The binder, an antibody Fv, covered a loop-rich patch on a DUF3630 family protein from Hymenobacter, where an acidic stretch lay alongside histidine and tryptophan rings. All structures and outcomes here were model predictions, untested by experiment.

Target sequence: MQIDFIEPWAAVGGEQASIEEELRRELSSDNALYGINLRALGRRVDCDDVLFETLSENVNFRLALVHLTWSGMAELRLWPSTKLFANTEEFVTQMLMDAQGYNS

Starting binder: VH: QVHLQQSGAELLRPGTSVKMSCKASGYTFTHFPIGWTKQRPGHGLEWIGDIHPILGIINYNEKFKGKATLTADKSSSTAYMQFSSLTSEDSAIYYCARRFRPSPFSNDGGYWGQGTSVTVSS VL: DIILTQDELSNPVTSGESVSISCRSSKSLGNYDGYTFLNWFLQRPGQSPQLLIYLASIRASGVSDRFSGSGSGTDFTLEISRVKAEDVGVYYCQQYYYHRLTFGGGTKLEIK

Computed backbone of the complex, before any changes:
Amino acid sequence: MQIDFIEPWAAVGGEQASIEEELRRELSSDNALYGINLRALGRRVDCDDVLFETLSENVNFRLALVHLTWSGMAELRLWPSTKLFANTEEFVTQMLMDAQGYNS
Amino acid sequence: QVHLQQSGAELLRPGTSVKMSCKASGYTFTHFPIGWTKQRPGHGLEWIGDIHPILGIINYNEKFKGKATLTADKSSSTAYMQFSSLTSEDSAIYYCARRFRPSPFSNDGGYWGQGTSVTVSS
Amino acid sequence: DIILTQDELSNPVTSGESVSISCRSSKSLGNYDGYTFLNWFLQRPGQSPQLLIYLASIRASGVSDRFSGSGSGTDFTLEISRVKAEDVGVYYCQQYYYHRLTFGGGTKLEIK
Repeated sequence: MQIDFIEPWAAVGGEQASIEEELRRELSSDNALYGINLRALGRRVDCDDVLFETLSENVNFRLALVHLTWSGMAELRLWPSTKLFANTEEFVTQMLMDAQGYNS
Repeated sequence: QVHLQQSGAELLRPGTSVKMSCKASGYTFTHFPIGWTKQRPGHGLEWIGDIHPILGIINYNEKFKGKATLTADKSSSTAYMQFSSLTSEDSAIYYCARRFRPSPFSNDGGYWGQGTSVTVSS
Repeated sequence: DIILTQDELSNPVTSGESVSISCRSSKSLGNYDGYTFLNWFLQRPGQSPQLLIYLASIRASGVSDRFSGSGSGTDFTLEISRVKAEDVGVYYCQQYYYHRLTFGGGTKLEIK
């Protein structure tokens, strides 16, 4: 999946594996993302928001925006906080809102 | 019981460097970032940066990039901060703190070390 | 950068009174499921900072119910009821939503 990121969003680089491992540490069995094969695509440069792509075809979302806590441990009560997108166009709407707030 | 023990006071000359330590106990060191904060006499608290011990992720305040170097030793559960090219403006108390878990359902009380006093004689 | 502004208290406070300490952010700190990433600390003379309030409104473990926090977006308030001698010190707000974590300038509480 290809997304043309704009500030404050940027494509993940060398940190991709670290971000994906941290997500696995933060997910408990109660979280909707638990056990789903996810790949980091982008991150905000100004906060801990990360965009993941699902690699599974049997789920009802394509992208997940997650606010990582960087606690290194499983979170409680369905955290980390997550927003799901059915497709790239739904995320682009969010990204444009983020860019507007970042520049204001 | 979570405890952060910082190294002792330092008296240093301008132009030298210092490396201070923060030894963690009472929790799993690798699970939490350690942050560092500067406080000059008569001034407020100023964040320097943080490090995640196992992930190796380091965030710096831009003001301290090139000045501060954060490291961690997982085997001794110890985080380190090195300051270079010391000046009188570096005279301060430096605190380490375990990064607070940002979950509304935790009962985290926040944990700070006792501070390391650094004096740079002019 | 995100600037947190704290007003000074104009006068020392009488023991037993209530006091409000403000913190204003130059930029909205966001909202995650109704929570905002803002801390309040107390630093007593000669001591490390002590966490009082996290997520703008949740008291840290062991903190007296005389302390309460409120606010969202850019405006936050720490309320201290029935002020005691042990409350003397400097109160700092801190945002941890954005990287480049920032502290407010501090608000000194003194008792007559």

Residues marked HC or LC belong to the binder's heavy or light chain, each numbered sequentially; all others are the target's. Each candidate added one mutation to the working design, the best so far, and was compared with it.

## Candidate 1: LC Y98R

LC Tyr98, in CDR-L3, rested against Asp46. Incorporating Y98R was predicted to boost affinity, and this became the working design. The arginine formed a salt bridge with Asp46 and packed against it and Cys47. Pairing with the acid probably outweighed any repulsion from nearby Arg44.

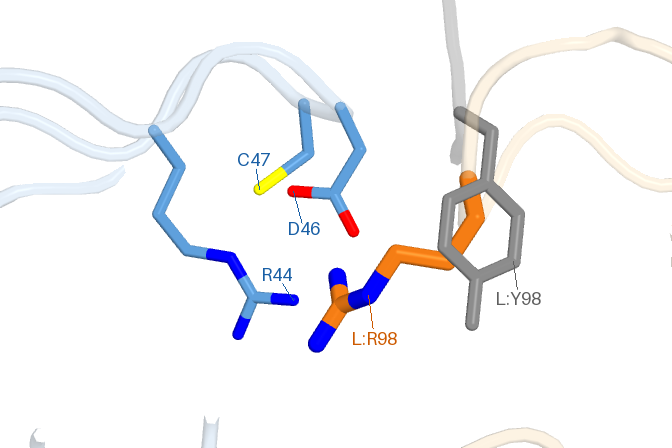
LC Y98R beside Arg44, Asp46 and Cys47, with the old side chain gray, the new one orange and target residues blue. In every panel, a dashed line is a polar contact in that particular model; the text goes by what most predictions agree on, which may be fewer bonds.

## Candidate 2: HC I54R

HC Ile54, in CDR-H2, had no lasting contact with the target. The I54R variant was expected to bind about as well as the working design and was not kept. The arginine paired with Glu22 but also approached Arg25, so attraction and repulsion may have cancelled.

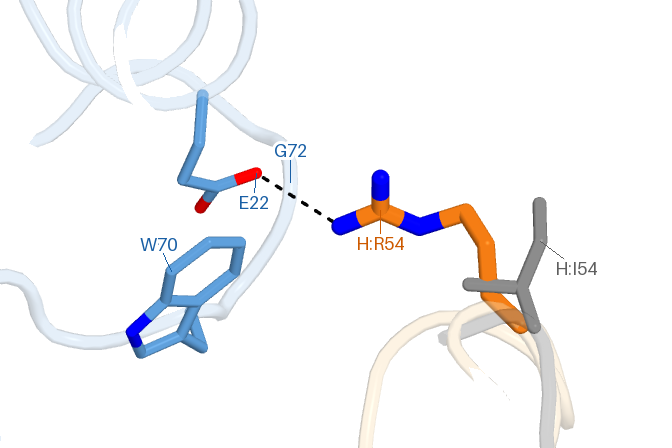
HC I54R with Glu22, Trp70 and Gly72, the old binder overlaid on the new pose.

## Candidate 3: LC D33Y

LC Asp33, in CDR-L1, touched and hydrogen-bonded to Ser81. With D33Y, the predicted interface was far worse, and the mutation was dropped. No reliable binding pose emerged, so the new contacts were unknown. A bulky ring may have been a poor substitute for a short hydrogen-bond acceptor.

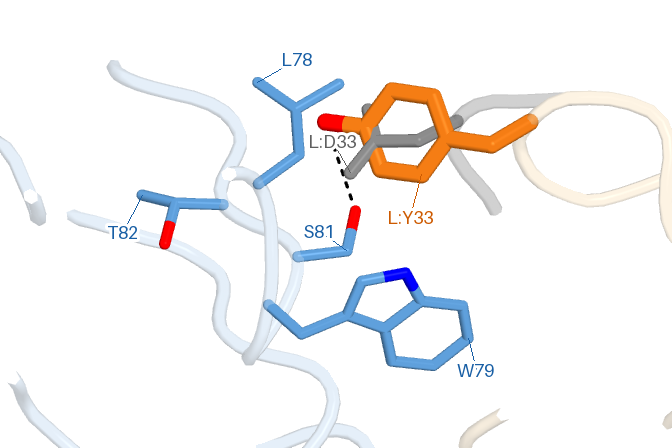
LC D33Y near Leu78, Trp79, Ser81 and Thr82.

## Candidate 4: HC F105Y

HC Phe105, in CDR-H3, lay against Leu76 and Trp79. The F105Y variant showed reduced binding in the model and was set aside. Tyrosine retained both neighbours and added Arg77, so lost contacts did not explain the result. Its hydroxyl found no target hydrogen bond and may have been costly to bury.

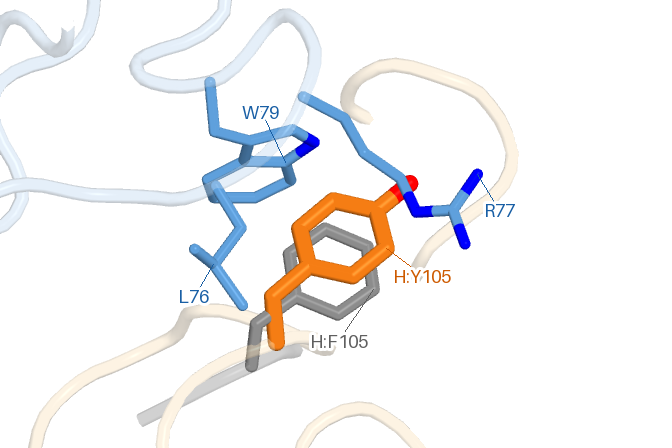
HC F105Y against Leu76, Arg77 and Trp79.

## Candidate 5: LC Y32W

LC Tyr32, in CDR-L1, hydrogen-bonded to Asp49 and His67 and packed against both and Ser81. Incorporating Y32W raised the predicted affinity, and it joined LC Y98R in the working design. Tryptophan gave up the His67 bond but kept the Asp49 bond, and spread across Leu65, Ser81, Thr82 and Lys83. LC Tyr35 and LC Leu55 also engaged Trp79. The larger ring probably helped by covering more surface while still donating a hydrogen bond.

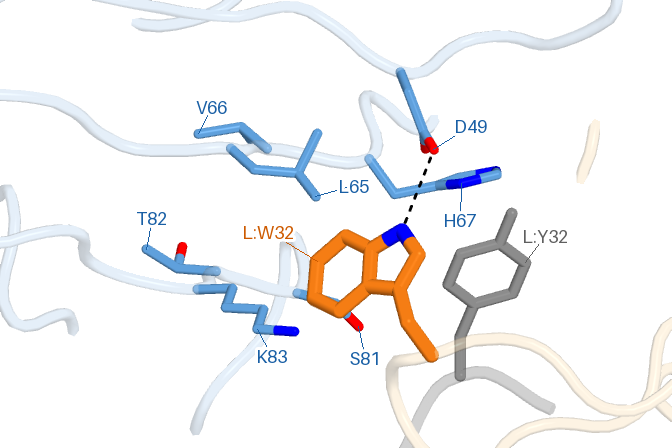
LC Y32W among Asp49, Leu65, His67, Ser81, Thr82 and Lys83, the old binder overlaid on the new pose.

## Candidate 6: HC S103D

HC Ser103, in CDR-H3, hydrogen-bonded to Glu75 and touched Trp79. The S103D variant was expected to bind less tightly and was not kept. Aspartate still met Trp79 but lost the bond to Glu75. Replacing a hydrogen-bond donor with a like charge beside that acid was the likely cost.

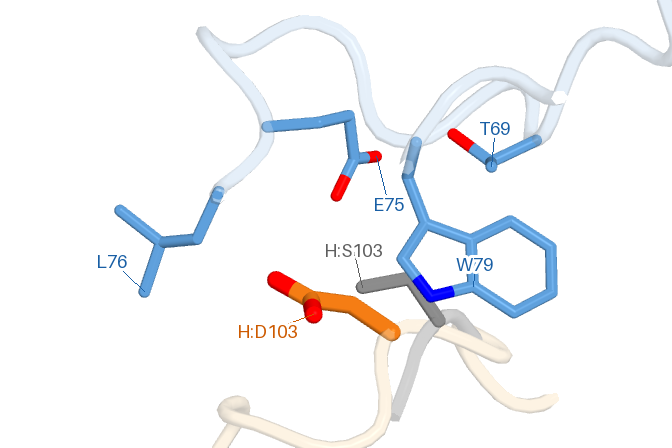
HC S103D with Thr69, Glu75, Leu76 and Trp79.

## Candidate 7: HC F100L

HC Phe100, in CDR-H3, only grazed Thr69 and Trp70. The interface with F100L was predicted to be worse, so phenylalanine stayed. Leucine made no persistent target contact, and the bond from HC Ser103 to Glu75 disappeared. Since the ring had touched so little, its role may have been to support the loop.

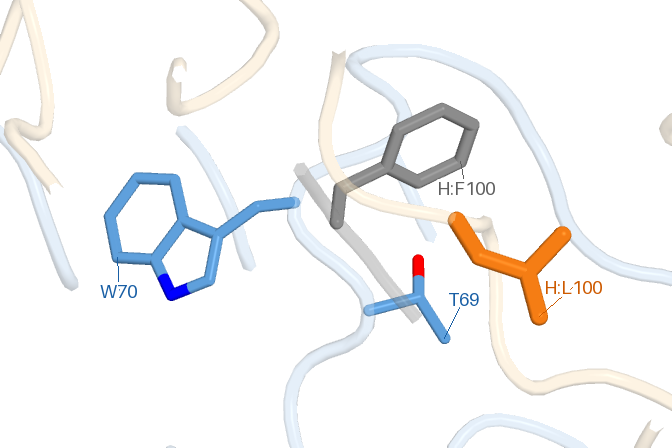
HC F100L near Thr69 and Trp70.

## Candidate 8: HC S103P

This mutation put proline in place of HC Ser103, the hydrogen-bond partner of Glu75. The S103P variant showed weaker computed binding and was discarded. Proline packed against Thr69 and Glu75 but could not donate a hydrogen bond. As with aspartate, the missing donor was a plausible cause.

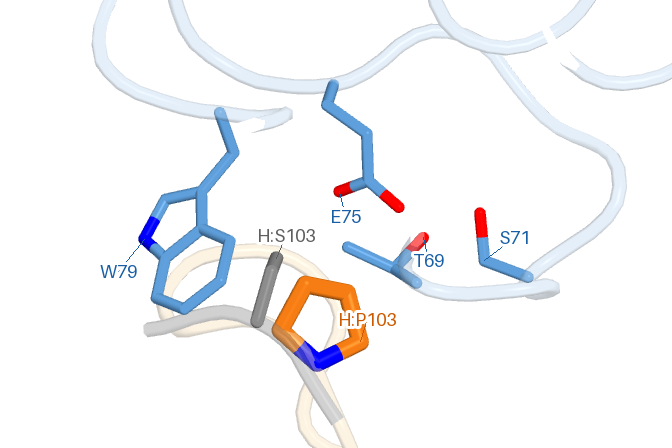
HC S103P with Thr69, Ser71, Glu75 and Trp79.

## Candidate 9: LC D33K

LC Asp33, still bonded to Ser81, was changed to lysine. Incorporating D33K was predicted to reduce affinity sharply, and aspartate stayed. Lysine touched Ser81 but hydrogen-bonded to the backbone of Thr82 instead. That bond apparently could not make up for losing a short, acidic partner for Ser81.

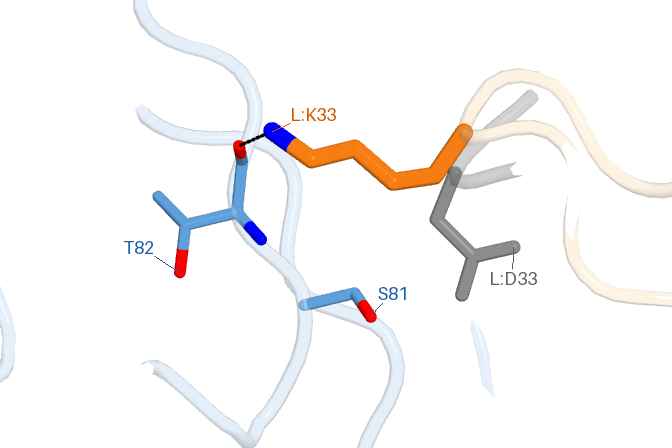
LC D33K beside Ser81 and Thr82.

## Candidate 10: HC F100S

HC Phe100, at the fringe of Thr69 and Trp70, was shrunk to serine. The F100S variant was expected to bind less tightly and was left behind. Serine just brushed Thr69, and LC Arg98 lost its packing against Asp46. Both smaller replacements had now fared worse, consistent with an indirect, structural role for the ring.

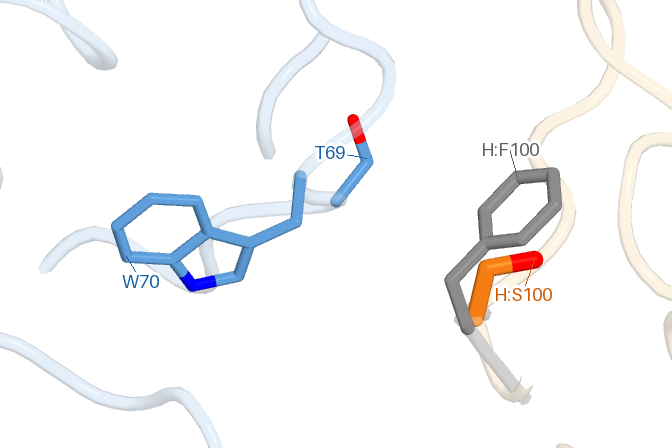
HC F100S near Thr69 and Trp70.

## Candidate 11: LC H99F

LC His99, in CDR-L3, packed against Asp46 and Cys47 and shared a backbone hydrogen bond with Asp46. The interface with H99F was predicted to be better, and the mutation entered the working design. Phenylalanine preserved both interactions with Asp46 but lost Cys47, while HC Arg99 gained a salt bridge with Asp48. That bridge had also appeared in poorer candidates, so the contacts did not fully explain the gain.

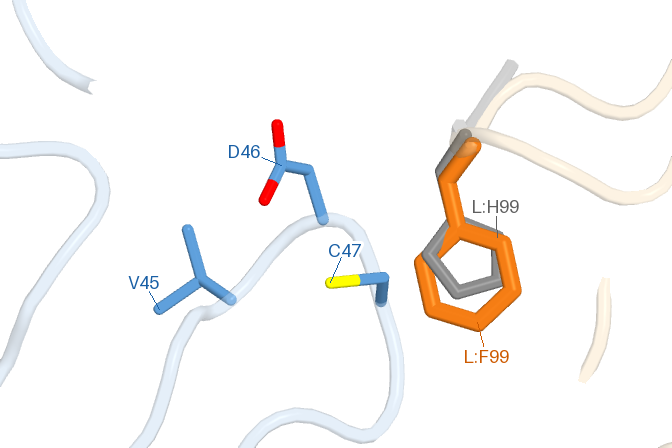
LC H99F with Val45, Asp46 and Cys47.

## Candidate 12: HC S103P

HC Ser103 still bonded to Glu75 and touched Trp79 when proline was tried in the updated working design. The S103P variant again showed reduced binding in the model and was dropped. Proline contacted only Trp79, and HC Phe32 lost Trp70 and Ser71. The lack of a donor for Glu75 remained the simplest explanation, perhaps compounded by a stiffer loop.

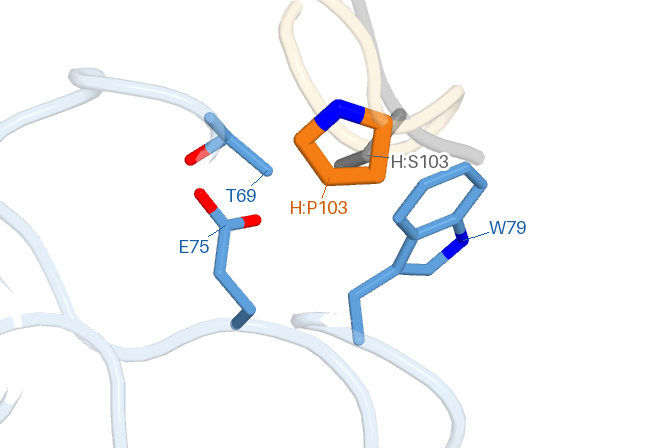
HC S103P with Thr69, Glu75 and Trp79.

## Candidate 13: HC I57Y

HC Ile57, in CDR-H2, leaned on Arg43. Incorporating I57Y left the predicted affinity about the same, so it was not carried forward. Tyrosine packed against and hydrogen-bonded to both Glu15 and Arg43. These bonds may merely have replaced ones that the charged groups made with water.

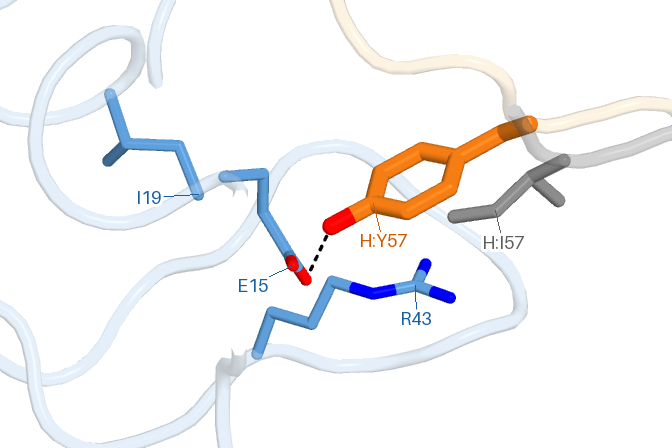
HC I57Y with Glu15, Ile19 and Arg43.

## Candidate 14: HC H52I

HC His52, in CDR-H2, sat against Trp70. The H52I variant was expected to bind less tightly and was set aside. Isoleucine made no stable target contact, although HC Pro33 now touched Trp70. A flat ring probably suited the tryptophan better than a branched side chain did.

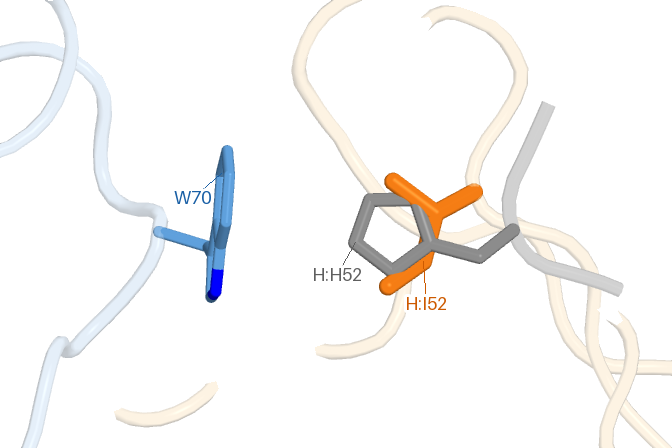
HC H52I beside Trp70.

## Candidate 15: LC R98Y

LC Arg98, salt-bridged to Asp46 and packed against it and Cys47, was returned to the original tyrosine. The predicted interface with R98Y was far worse, and arginine stayed. Tyrosine retained only packing against Asp46. The reversal supported the inference that charge pairing mattered here, even with the later mutations in place.

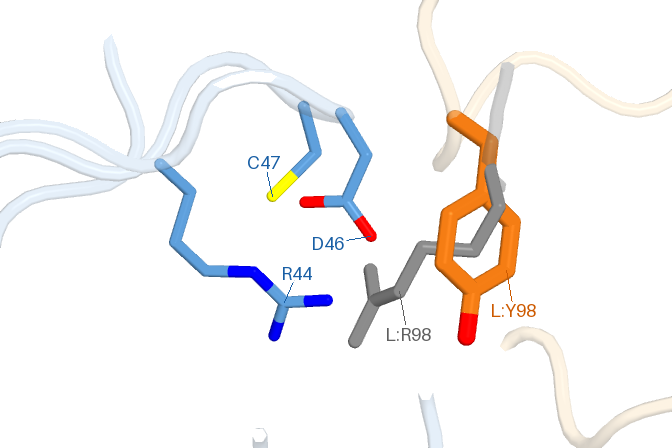
LC R98Y with Arg44, Asp46 and Cys47.

## Candidate 16: LC D33P

LC Asp33, the partner of Ser81, was replaced by proline. The D33P variant showed greatly reduced binding in the model and was discarded. Proline touched Ser81 without hydrogen-bonding to it. Three very different replacements had now fared far worse, suggesting a specific need for aspartate's size and polar grip.

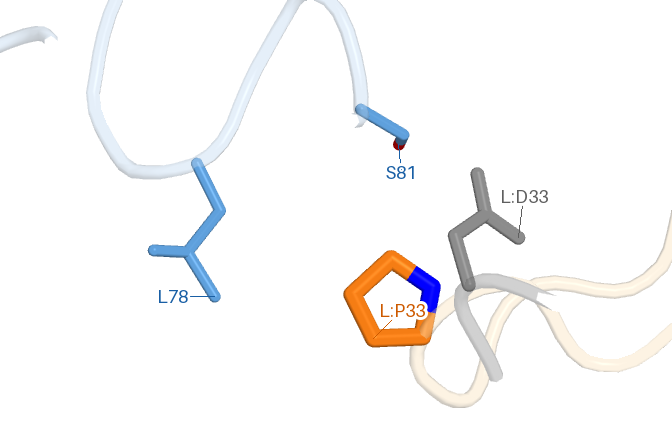
LC D33P near Leu78 and Ser81.

## Candidate 17: HC R101H

HC Arg101, in CDR-H3, hydrogen-bonded to His67 and Ser81, packed against His67 and Trp79, and shared a backbone bond with Thr69. Incorporating R101H was predicted to leave affinity roughly unchanged, and arginine was retained. Histidine instead touched Thr69 and bonded to Glu75, which HC Ser103 released. The contacts did not explain why so much rearrangement mattered so little.

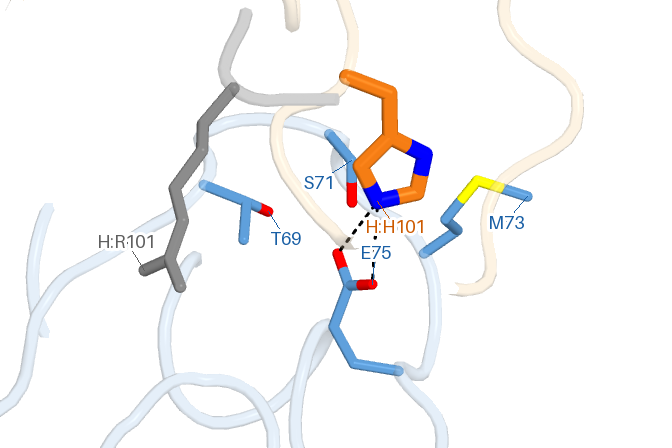
HC R101H with Thr69, Ser71, Met73 and Glu75, the old binder overlaid on the new pose.

## The resulting design

The best design overall was candidate 11, carrying LC Y32W, Y98R and H99F on an unchanged heavy chain. Its predicted binding was far better than that of the starting design, and its interface was modelled with confidence.

Final binder: VH: QVHLQQSGAELLRPGTSVKMSCKASGYTFTHFPIGWTKQRPGHGLEWIGDIHPILGIINYNEKFKGKATLTADKSSSTAYMQFSSLTSEDSAIYYCARRFRPSPFSNDGGYWGQGTSVTVSS VL: DIILTQDELSNPVTSGESVSISCRSSKSLGNWDGYTFLNWFLQRPGQSPQLLIYLASIRASGVSDRFSGSGSGTDFTLEISRVKAEDVGVYYCQQYYRFRLTFGGGTKLEIK

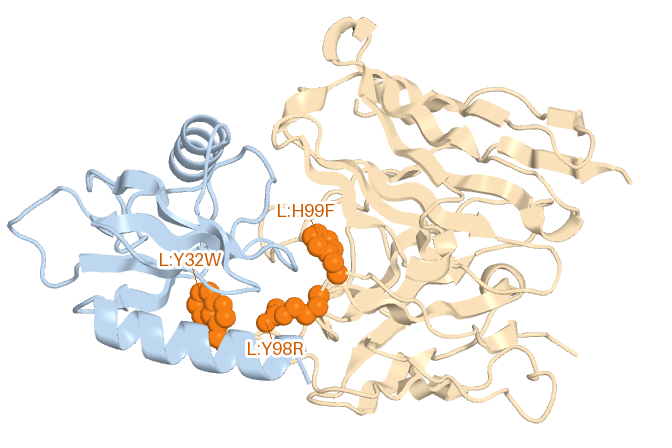
The whole final complex, with the target pale blue, the binder pale orange and the side chains that differ from the start as orange spheres.

## What the predictions favored

Along the acidic stretch, the predictions favored arginine at LC 98 to pair with Asp46, phenylalanine beside it at LC 99, and tryptophan at LC 32 to bond with Asp49 while covering Leu65, His67 and Ser81 through Lys83. Two small polar residues were best kept: LC Asp33 for Ser81 and HC Ser103 for Glu75. So were the rings of HC His52 against Trp70, HC Phe105 by Leu76, and HC Phe100, despite its scant contact.

The predictions argued against tyrosine, lysine or proline at LC 33, an acid or proline at HC 103, smaller side chains at HC 100, isoleucine at HC 52, and tyrosine at HC 105 or LC 98. The substitutions tried at HC 54, 57 and 101 were tolerated, but their new polar contacts brought no clear predicted gain.